Designing a nanobody against a Lysobacter LprI domain protein

A tryptophan, the only one in the target sequence, sits in a helical site that combines nonpolar side chains with several acidic ones. The target is a lysozyme inhibitor LprI N-terminal domain-containing protein from Lysobacter, and the binder is a nanobody. All structures and outcomes here are computed predictions about the interface, not measurements.

Target sequence: MKPELPFLGTALLCLGLAACSQAESRNATTAADNVVGILQCDDYLAKVNTCIHERVPADRRAALAAEAHQMFATWKEAAADPEHRATLPQACGITLEVAKEDLARYGCTF

Starting nanobody: QVQLQESGGGLVQAGGSLRLSCAASGNISSIYATGWYRQAPGKERELVAGINNDGRTGYADSVKGRFTISRDNAKNTVYLQMNSLKPEDTAVYYCAVSKTPAFFFYTSDSYWGQGTQVTVSS

Folding the sequences together gives this model.
């Protein structure tokens, strides 16, 4: 199941008269909701999503995207707890190393 | 509602080997991942190795090539084979399971064992 959503990242807007506030709404919306806030976790998500989009054949994309989305959701929840947040840099780094091995067959290099 | 029993720790000379076991019981049908963690005195707890329900494994750089995680589903037991042990591997080792779909980390709904001491003498 894919997240939608340019729709979420757009923060839409106030289009009528307040065109200038449209840009401000987008910035405020995208900063908090679509990142984990841990460097290694966000690095994993960026690299894996780029690989999926650029190199993975269409028939495999949905499953890999769903896995990446599960990682995002779980890591976002864990980052809200200081004790669990402390383990995320290492855990996300190890997860990226596993993904490098898994995705090498598609020509992705990180 | 998940109980974990670690075993296999002890004192060993540098270069030696130990095999840790983590036996799970109770409501285990929803376990997605099992990890081994360690904590040395004065240091933060760190992930050592993890295994997901799909069989993929991951390792910290400091143990890669020396440690192997594996699972025996018939016994609901996860093992950590530790070879070529070094004094810096000395720590209390904990297993933990996660019921949340996640790879190699724990969450607020994770369950932990009591820990087993590993001491590597030089």
């Amino acid at each position: 199941m894919k997240p939608e959503l340019p729709f979420l990242g757009t923060a839409l807007l106030c289009l009528g008269l307040a065109a200038c506030s449209q840009a401000e709404s987008r910035n405020a919306t995208t900063a908090a909701d679509n990142v984990v806030g841990i460097l290694q976790c966000d690095d994993y998500l960026a690299k894996v999503n780029t690989c999926i989009h650029e190199r993975v054949p269409a028939d495999r994309r949905a499953a890999l995207a769903a896995e990446a989305h599960q990682m995002f959701a779980t890591w976002k929840e864990a980052a809200a707890d200081p004790e669990h947040r402390a383990t995320l840099p290492q855990a996300c780094g190890i997860t990226l190393e596993v993904a490098k091995e898994d995705l090498a067959r598609y020509g992705c290099t990180f | 509602q998940v109980q974990l029993q670690e075993s296999g720790g002890g004192l060993v000379q540098a270069g030696g080997s130990l095999r840790l076991s983590c036996a799970a019981s109770g409501n285990i049908s929803s376990i997605y991942a099992t990890g081994w963690y360690r904590q040395a005195p004065g240091k933060e707890r760190e992930l050592v190795a993890g295994i997901n329900n799909d069989g993929r494994t991951g390792y910290a750089d400091s143990v890669k090539g020396r440690f192997t995680i594996s699972r025996d589903n018939a016994k609901n037991t996860v093992y950590l084979q530790m070879n070529s042990l070094k004094p810096e591997d000395t720590a209390v080792y904990y297993c933990a399971v996660s019921k949340t779909p996640a790879f190699f980390f724990y969450t607020s709904d994770s369950y932990w064992g009591q820990g087993t001491q590993v001491t590597v003498s030089s």

Each candidate changes the baseline, meaning the best nanobody so far. Residues belong to the nanobody unless identified as the target's.

What happens when CDR3 receives P101N and S108E?

Result: The modelled interaction gets weaker. Pro101 and Ser108 make backbone hydrogen bonds to target Thr74 and His84, respectively, and both bonds disappear as the nanobody shifts. Asn101 rests against target Met71 and Glu108 finds no steady partner, apparently a poor exchange.

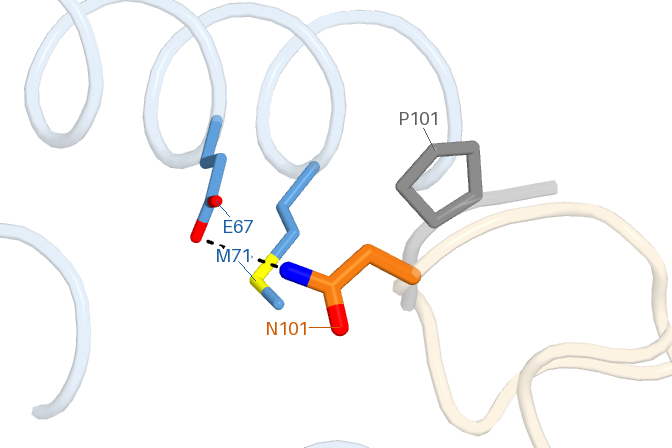
P101N near target Glu67 and Met71, with the old side chain overlaid in gray, the new one in orange and target residues in blue. The close-ups each come from a single predicted structure, whose polar contacts are dashed; a bond that most other predictions lack is treated as absent in the text.

How do T57D and G58P in CDR2 fare?

Result: They are expected to hurt. Pro58 sits more snugly against target Ile94 and Val98 than glycine does, but Asp57 loses threonine's light contact with the latter. The nanobody also moves, breaking the salt bridge from Arg56 to target Glu67, which may outweigh the added packing.

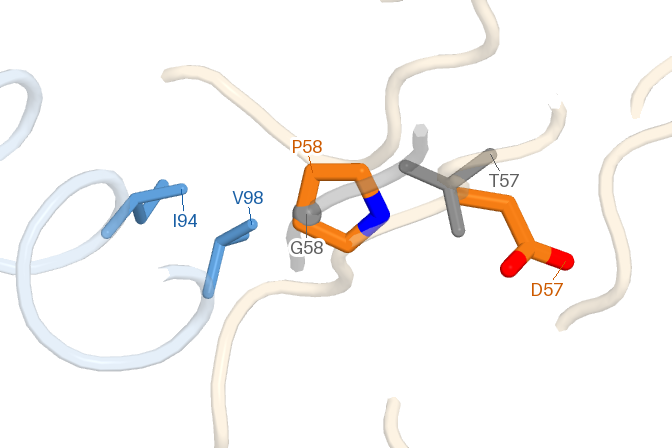
G58P and T57D with target Ile94 and Val98.

What about R56Y with G58I in the same loop?

Result: The pair is expected to reduce affinity greatly, and no reliable binding arrangement emerges. Tyrosine cannot replace the salt bridges from Arg56 to target Glu67 and Asp102, and isoleucine may crowd target Ile94 and Val98. Either change could be responsible.

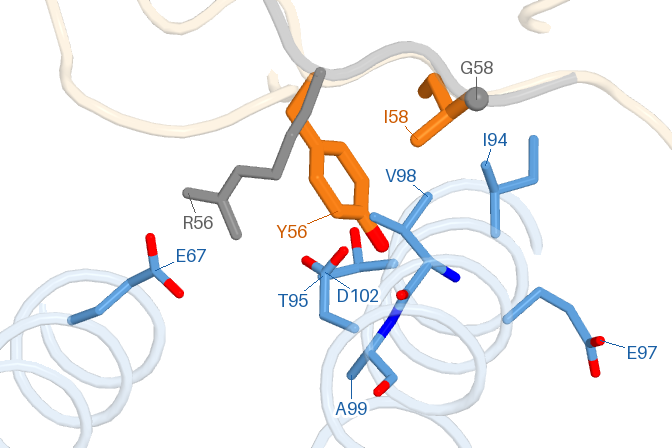
R56Y and G58I with target Glu67, Ile94, Val98 and Asp102.

What follows from D54R in CDR2 plus F103W and D109H in CDR3?

Result: The modelled interaction weakens. Arg54 replaces a repulsion from target Glu67 with salt bridges to target Glu67 and Asp102, though it nears target Arg105. In the shifted complex, Trp103 lies on target Thr95 and Val98, giving up phenylalanine's contacts with target Glu67 and Met71. Position 109 has no steady contact either way. These mixed effects single out no cause.

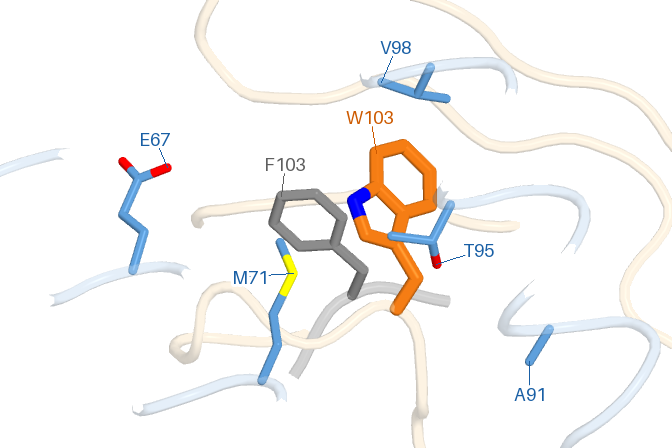
F103W with target Glu67, Met71, Thr95 and Val98.

How does Y59S in CDR2 combine with F103P and Y106S in CDR3?

Result: This candidate is expected to hurt badly, and its placement becomes uncertain. Three aromatic rings go at once: Tyr59 grazing target Ile94, Phe103 against target Glu67, Met71 and Thr95, and Tyr106 against target His84 and Thr87. The smaller replacements probably cover too little surface.

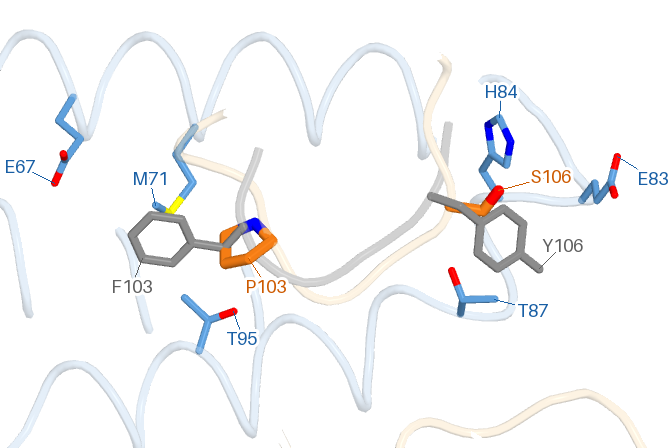
F103P and Y106S with target Met71, His84, Thr87 and Thr95.

What do A102L, F105I and S108N do in CDR3?

Result: They are expected to reduce affinity. Phe105 nestles among target Thr74, Trp75, Ala78 and Leu88, whereas Ile105 only brushes the first two. Leu102 keeps alanine's contact with target Thr74, and Asn108 touches target His84 without serine's backbone hydrogen bond. Lost packing and the lost bond may both matter.

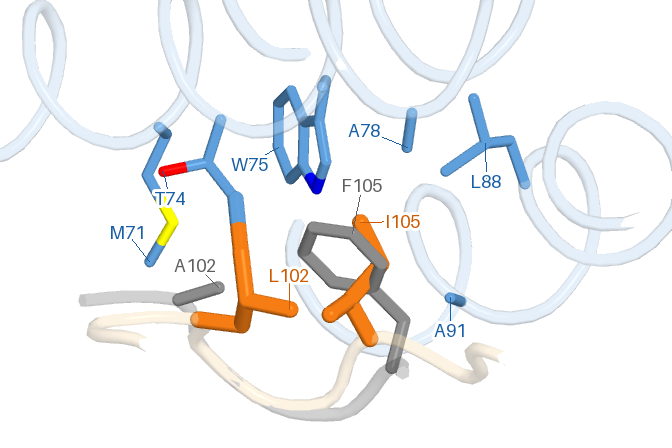
F105I and A102L with target Thr74, Trp75, Ala78 and Leu88.

What if D54L and Y59G in CDR2 accompany T107A in CDR3?

Result: The modelled interaction gets much weaker, with no dependable placement. Leucine removes the repulsion between Asp54 and target Glu67, while Tyr59 only skims target Ile94, and Thr107 target Thr74 and His84. These contacts do not explain so large a loss.

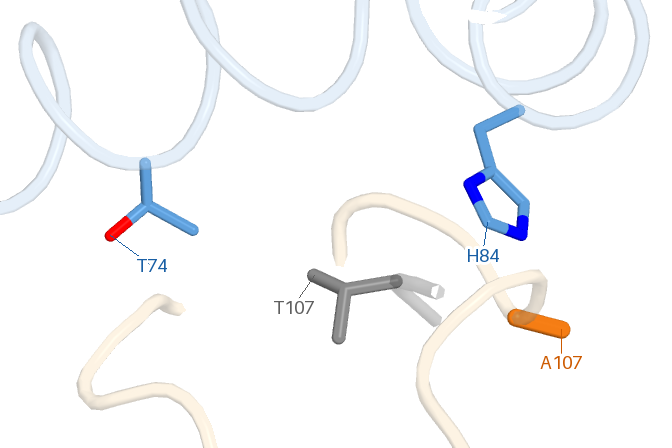
T107A with target Thr74 and His84.

How does Y106R in CDR3 fare alone?

Result: It is expected to reduce affinity sharply, leaving the nanobody without a convincing position. Tyr106 lies against target His84 and Thr87, a surface that seems to suit a flat ring better than a flexible, charged chain.

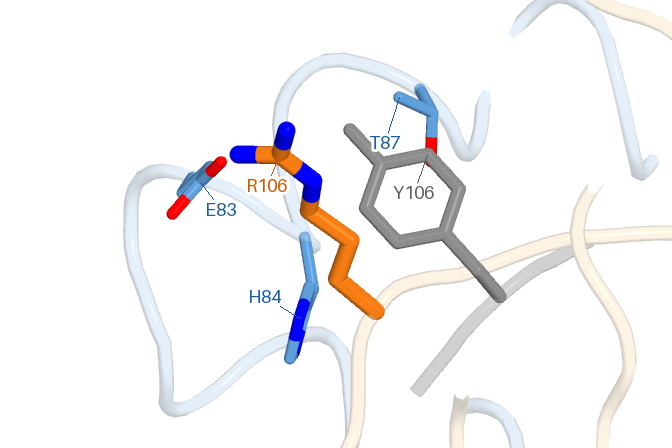
Y106R with target Glu83, His84 and Thr87.

What does D54R in CDR2 do alone?

Result: The modelled interaction gets stronger, and this becomes the baseline. Asp54 faces a like charge in target Glu67, whereas Arg54 forms a salt bridge with target Asp102. As the nanobody shifts, Asn52 hydrogen bonds to that aspartate and framework Glu46 to target Gln90. Better charge matching appears to outweigh the nearness of target Arg105 and the loss of Arg56's bridge to target Glu67. This suggests that F103W, D109H or both account for the earlier setback with D54R.

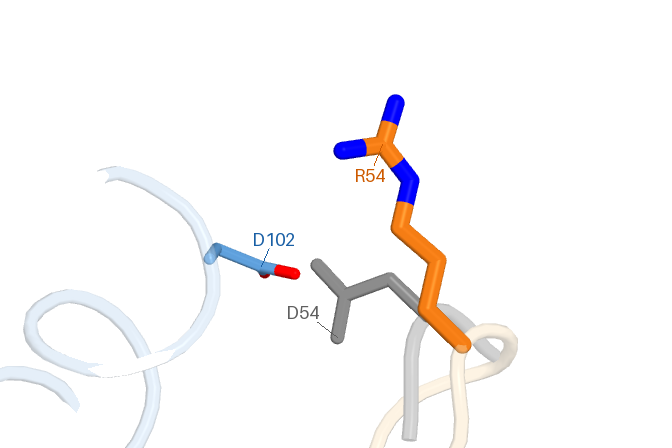
D54R with target Asp102.

What comes of adding R56K and Y59L in CDR2?

Result: They are expected to help, and both join the baseline. Lys56 still lies against target Glu101 and Asp102 but lacks arginine's salt bridge to the latter. Leu59 loses a backbone hydrogen bond to target Glu97, while a repulsion between Asp61 and that glutamate also disappears. This relief may contribute, though the contacts give no clear explanation.

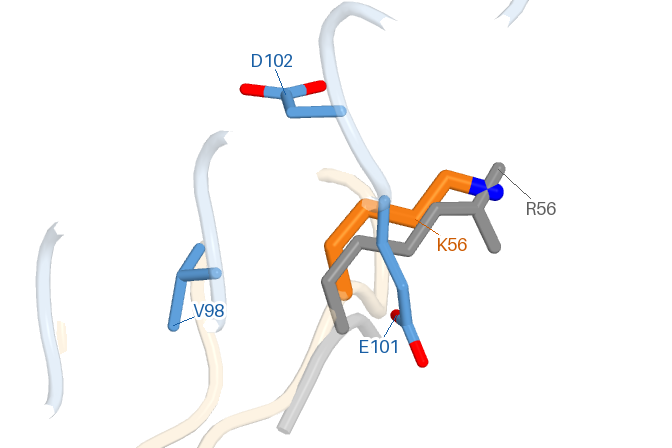
R56K with target Val98, Glu101 and Asp102.

What if K56R and L59Y reverse those changes, alongside F104I in CDR3?

Result: The modelled interaction becomes far weaker. Phe104 now reaches target Thr74, Ala78, His84 and Leu88, while Ile104 meets target Thr74 and Trp75. Arg56 adds contact with target Val98, and both Tyr59's bond and Asp61's repulsion return at target Glu97. Losing the ring plausibly compounds the cost of undoing the previous gain.

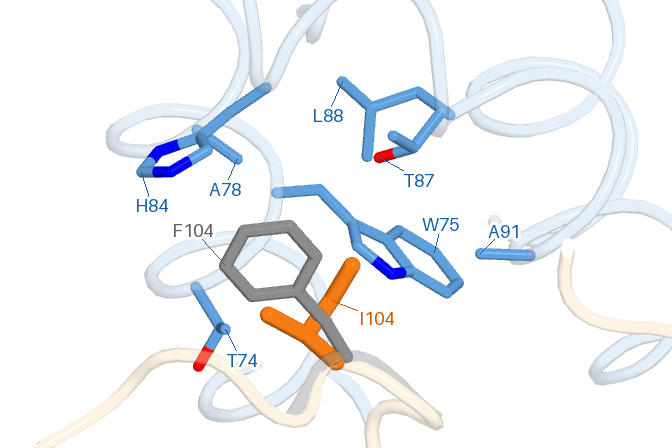
F104I with target Thr74, Trp75, Ala78, His84 and Leu88.

How does the interface respond to F103R in CDR3?

Result: The change is expected to hurt greatly. Phe103 covers target Thr95 and Val98, but Arg103 merely grazes target Thr74. The nanobody moves, losing the links from Asn52 to target Asp102 and from Arg54 to target Glu67. A charge probably fits this largely nonpolar patch poorly.

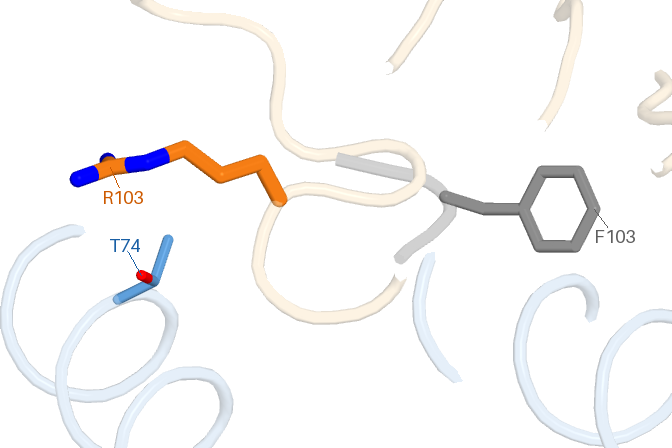
F103R with target Thr74.

And P101L, in the same loop?

Result: Predicted affinity falls. Pro101 fits against target Glu67, Gln70 and Met71. Leucine keeps the first contact and makes a backbone hydrogen bond to the second, but leaves the methionine. Proline's compact, rigid ring may hold the loop in a better shape.

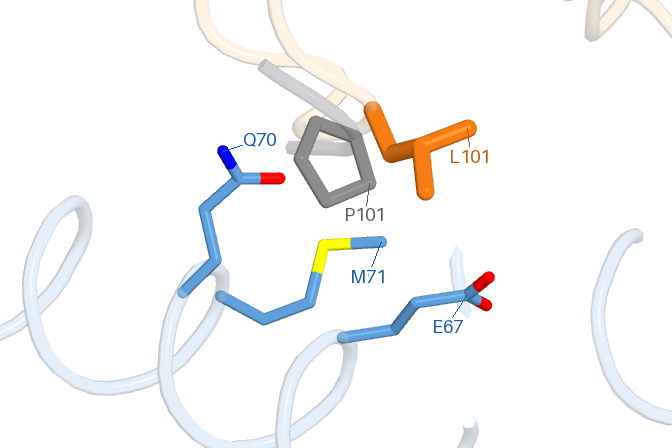
P101L with target Glu67, Gln70 and Met71.

What is the effect of Y32F in CDR1 with R54K and K56R in CDR2?

Result: The modelled interaction gets weaker. Arg54 bridges target Glu67 and Asp102 in the baseline, while Lys54 hardly reaches the aspartate. Phe32 loses tyrosine's faint contact with target Glu67. Arg56 regains a salt bridge to target Asp102, apparently too little compensation.

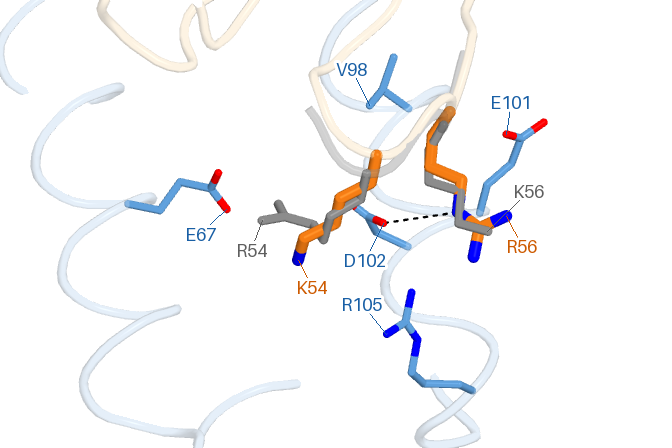
K56R and R54K with target Glu67, Val98, Glu101 and Asp102.

How does N52Y in CDR2 fare?

Result: It is expected to reduce affinity substantially. Both side chains touch target Val98, but only asparagine hydrogen bonds to target Asp102. Its short amide probably suits this spacing, and a new bond from Tyr32 to target Glu67 does not make up the difference.

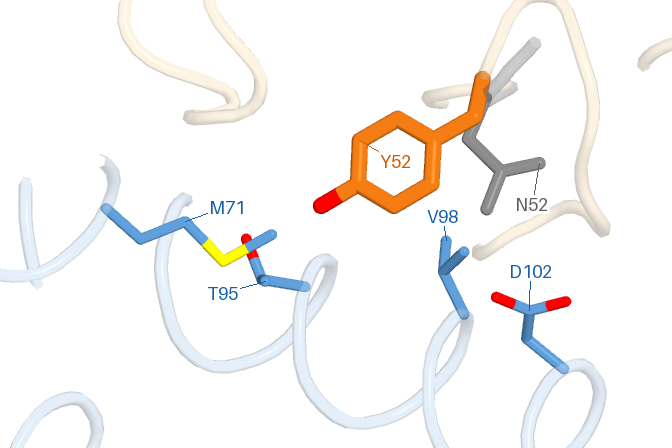
N52Y with target Val98 and Asp102.

What happens with G58T in CDR2?

Result: The modelled interaction weakens greatly. Gly58 lightly touches target Ile94, Glu97 and Val98, whereas Thr58 presses on the isoleucine. Lys56 gains a salt bridge to target Glu101, but Asn52 loses its hold on target Val98 and Asp102. The added side chain may displace the loop.

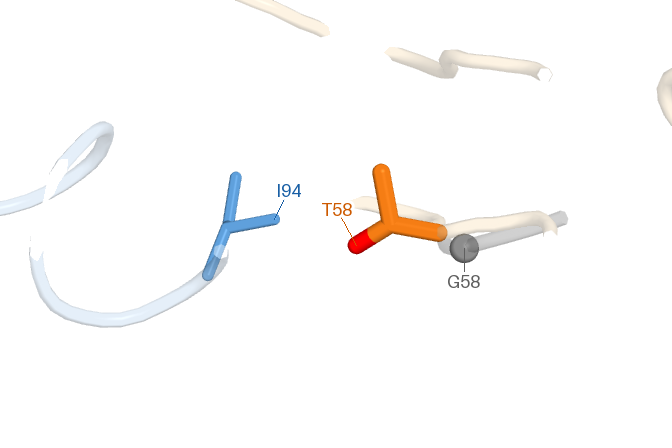
G58T with target Ile94.

What do A33T in CDR1 and A102G and F104D in CDR3 do together?

Result: They are expected to enhance affinity, and all enter the baseline. Gly102 trades alanine's packing against target Met71 and Thr74 for backbone hydrogen bonds to target Trp75 and Thr95. Asp104 gives up phenylalanine's broad contact but hydrogen bonds to target His84. Position 33 still has no steady partner, while Thr57 gains a bond to target Glu101 and Glu46 loses its bond to target Gln90. The new hydrogen bonds may explain the gain, but no single change can be credited.

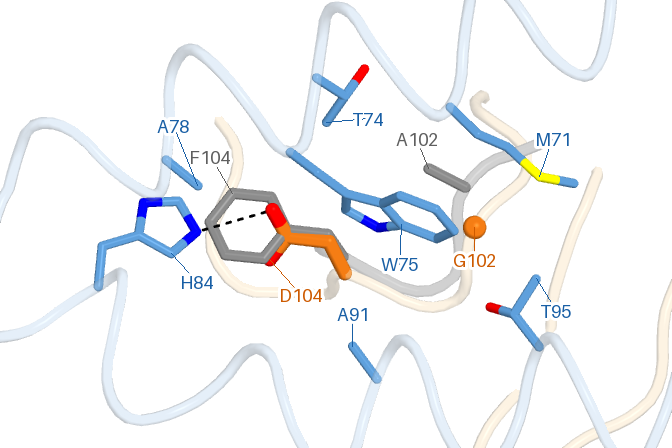
F104D and A102G with target Trp75, His84 and Thr95.

How does Y106V in CDR3 affect this baseline?

Result: It is expected to hurt. Valine keeps contact with target His84 but loses target Thr87, and the salt bridge from Arg54 to target Glu67 disappears too. As with Y106R, the tyrosine ring seems better able to span this surface.

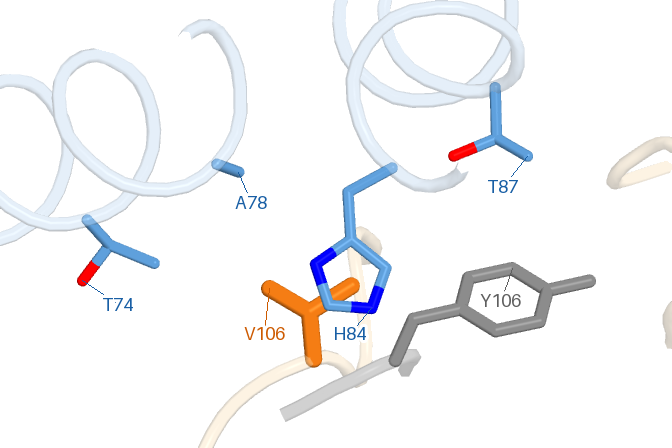
Y106V with target His84 and Thr87.

What follows from G50D and L59V in CDR2?

Result: The modelled interaction gets far weaker, and no trustworthy complex is predicted. Gly50 lies close to target Ile94 and Val98, where aspartate could bury an unpaired charge. Leu59 only brushes target Ile94 and Glu97, but its replacement may contribute as well.

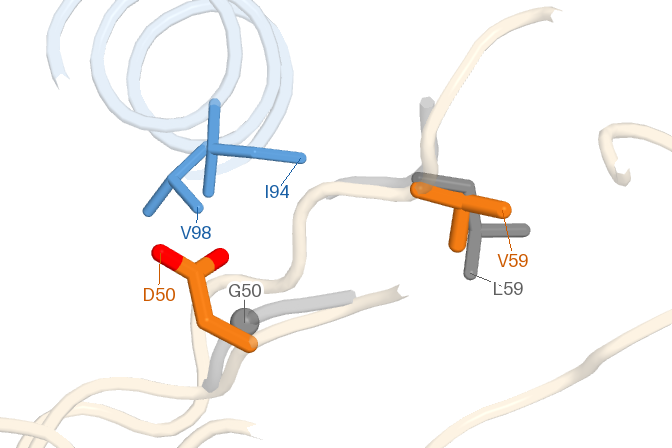
G50D and L59V with target Ile94 and Val98.

The best design overall carries A33T, D54R, R56K, Y59L, A102G and F104D. Its modelled interaction is far stronger than the starting nanobody's, and its interface is predicted with confidence.

Final nanobody: QVQLQESGGGLVQAGGSLRLSCAASGNISSIYTTGWYRQAPGKERELVAGINNRGKTGLADSVKGRFTISRDNAKNTVYLQMNSLKPEDTAVYYCAVSKTPGFDFYTSDSYWGQGTQVTVSS

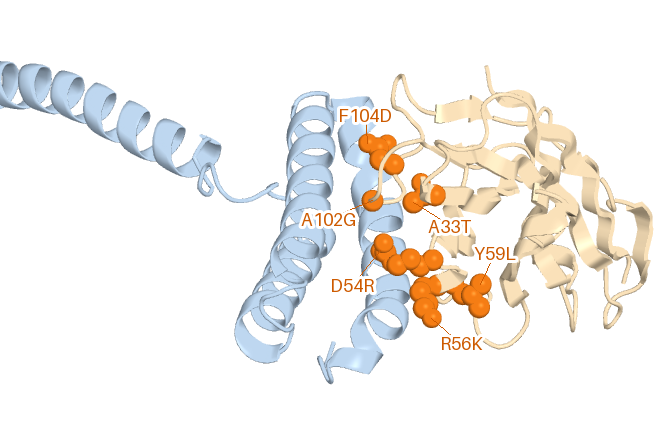
The final complex, with the target pale blue, the nanobody pale orange and side chains that differ from the start as orange spheres.

Against this target, the predictions favor a CDR2 that complements the acidic residues: Arg54 bridging target Glu67 and Asp102, a short hydrogen-bonding Asn52 beside that aspartate, and Lys56 and Thr57 along target Glu101. Tyr32 adds a bond to target Glu67, while framework Leu47 and Lys64 engage target Gln90 and Glu97, respectively.

In CDR3, they favor compact Pro101 against target Met71, aromatic Phe103 on target Ile94, Thr95 and Val98, and aromatic Tyr106 across target His84 and Thr87. Gly102 and Asp104, tested only as part of a group, supply hydrogen bonds to target Trp75, Thr95 and His84. The predictions argue against an acid at nanobody position 54, a bulky ring at 52, a side chain at 58 or, less certainly, at 50, and giving up the aromatic rings at 103 and 106.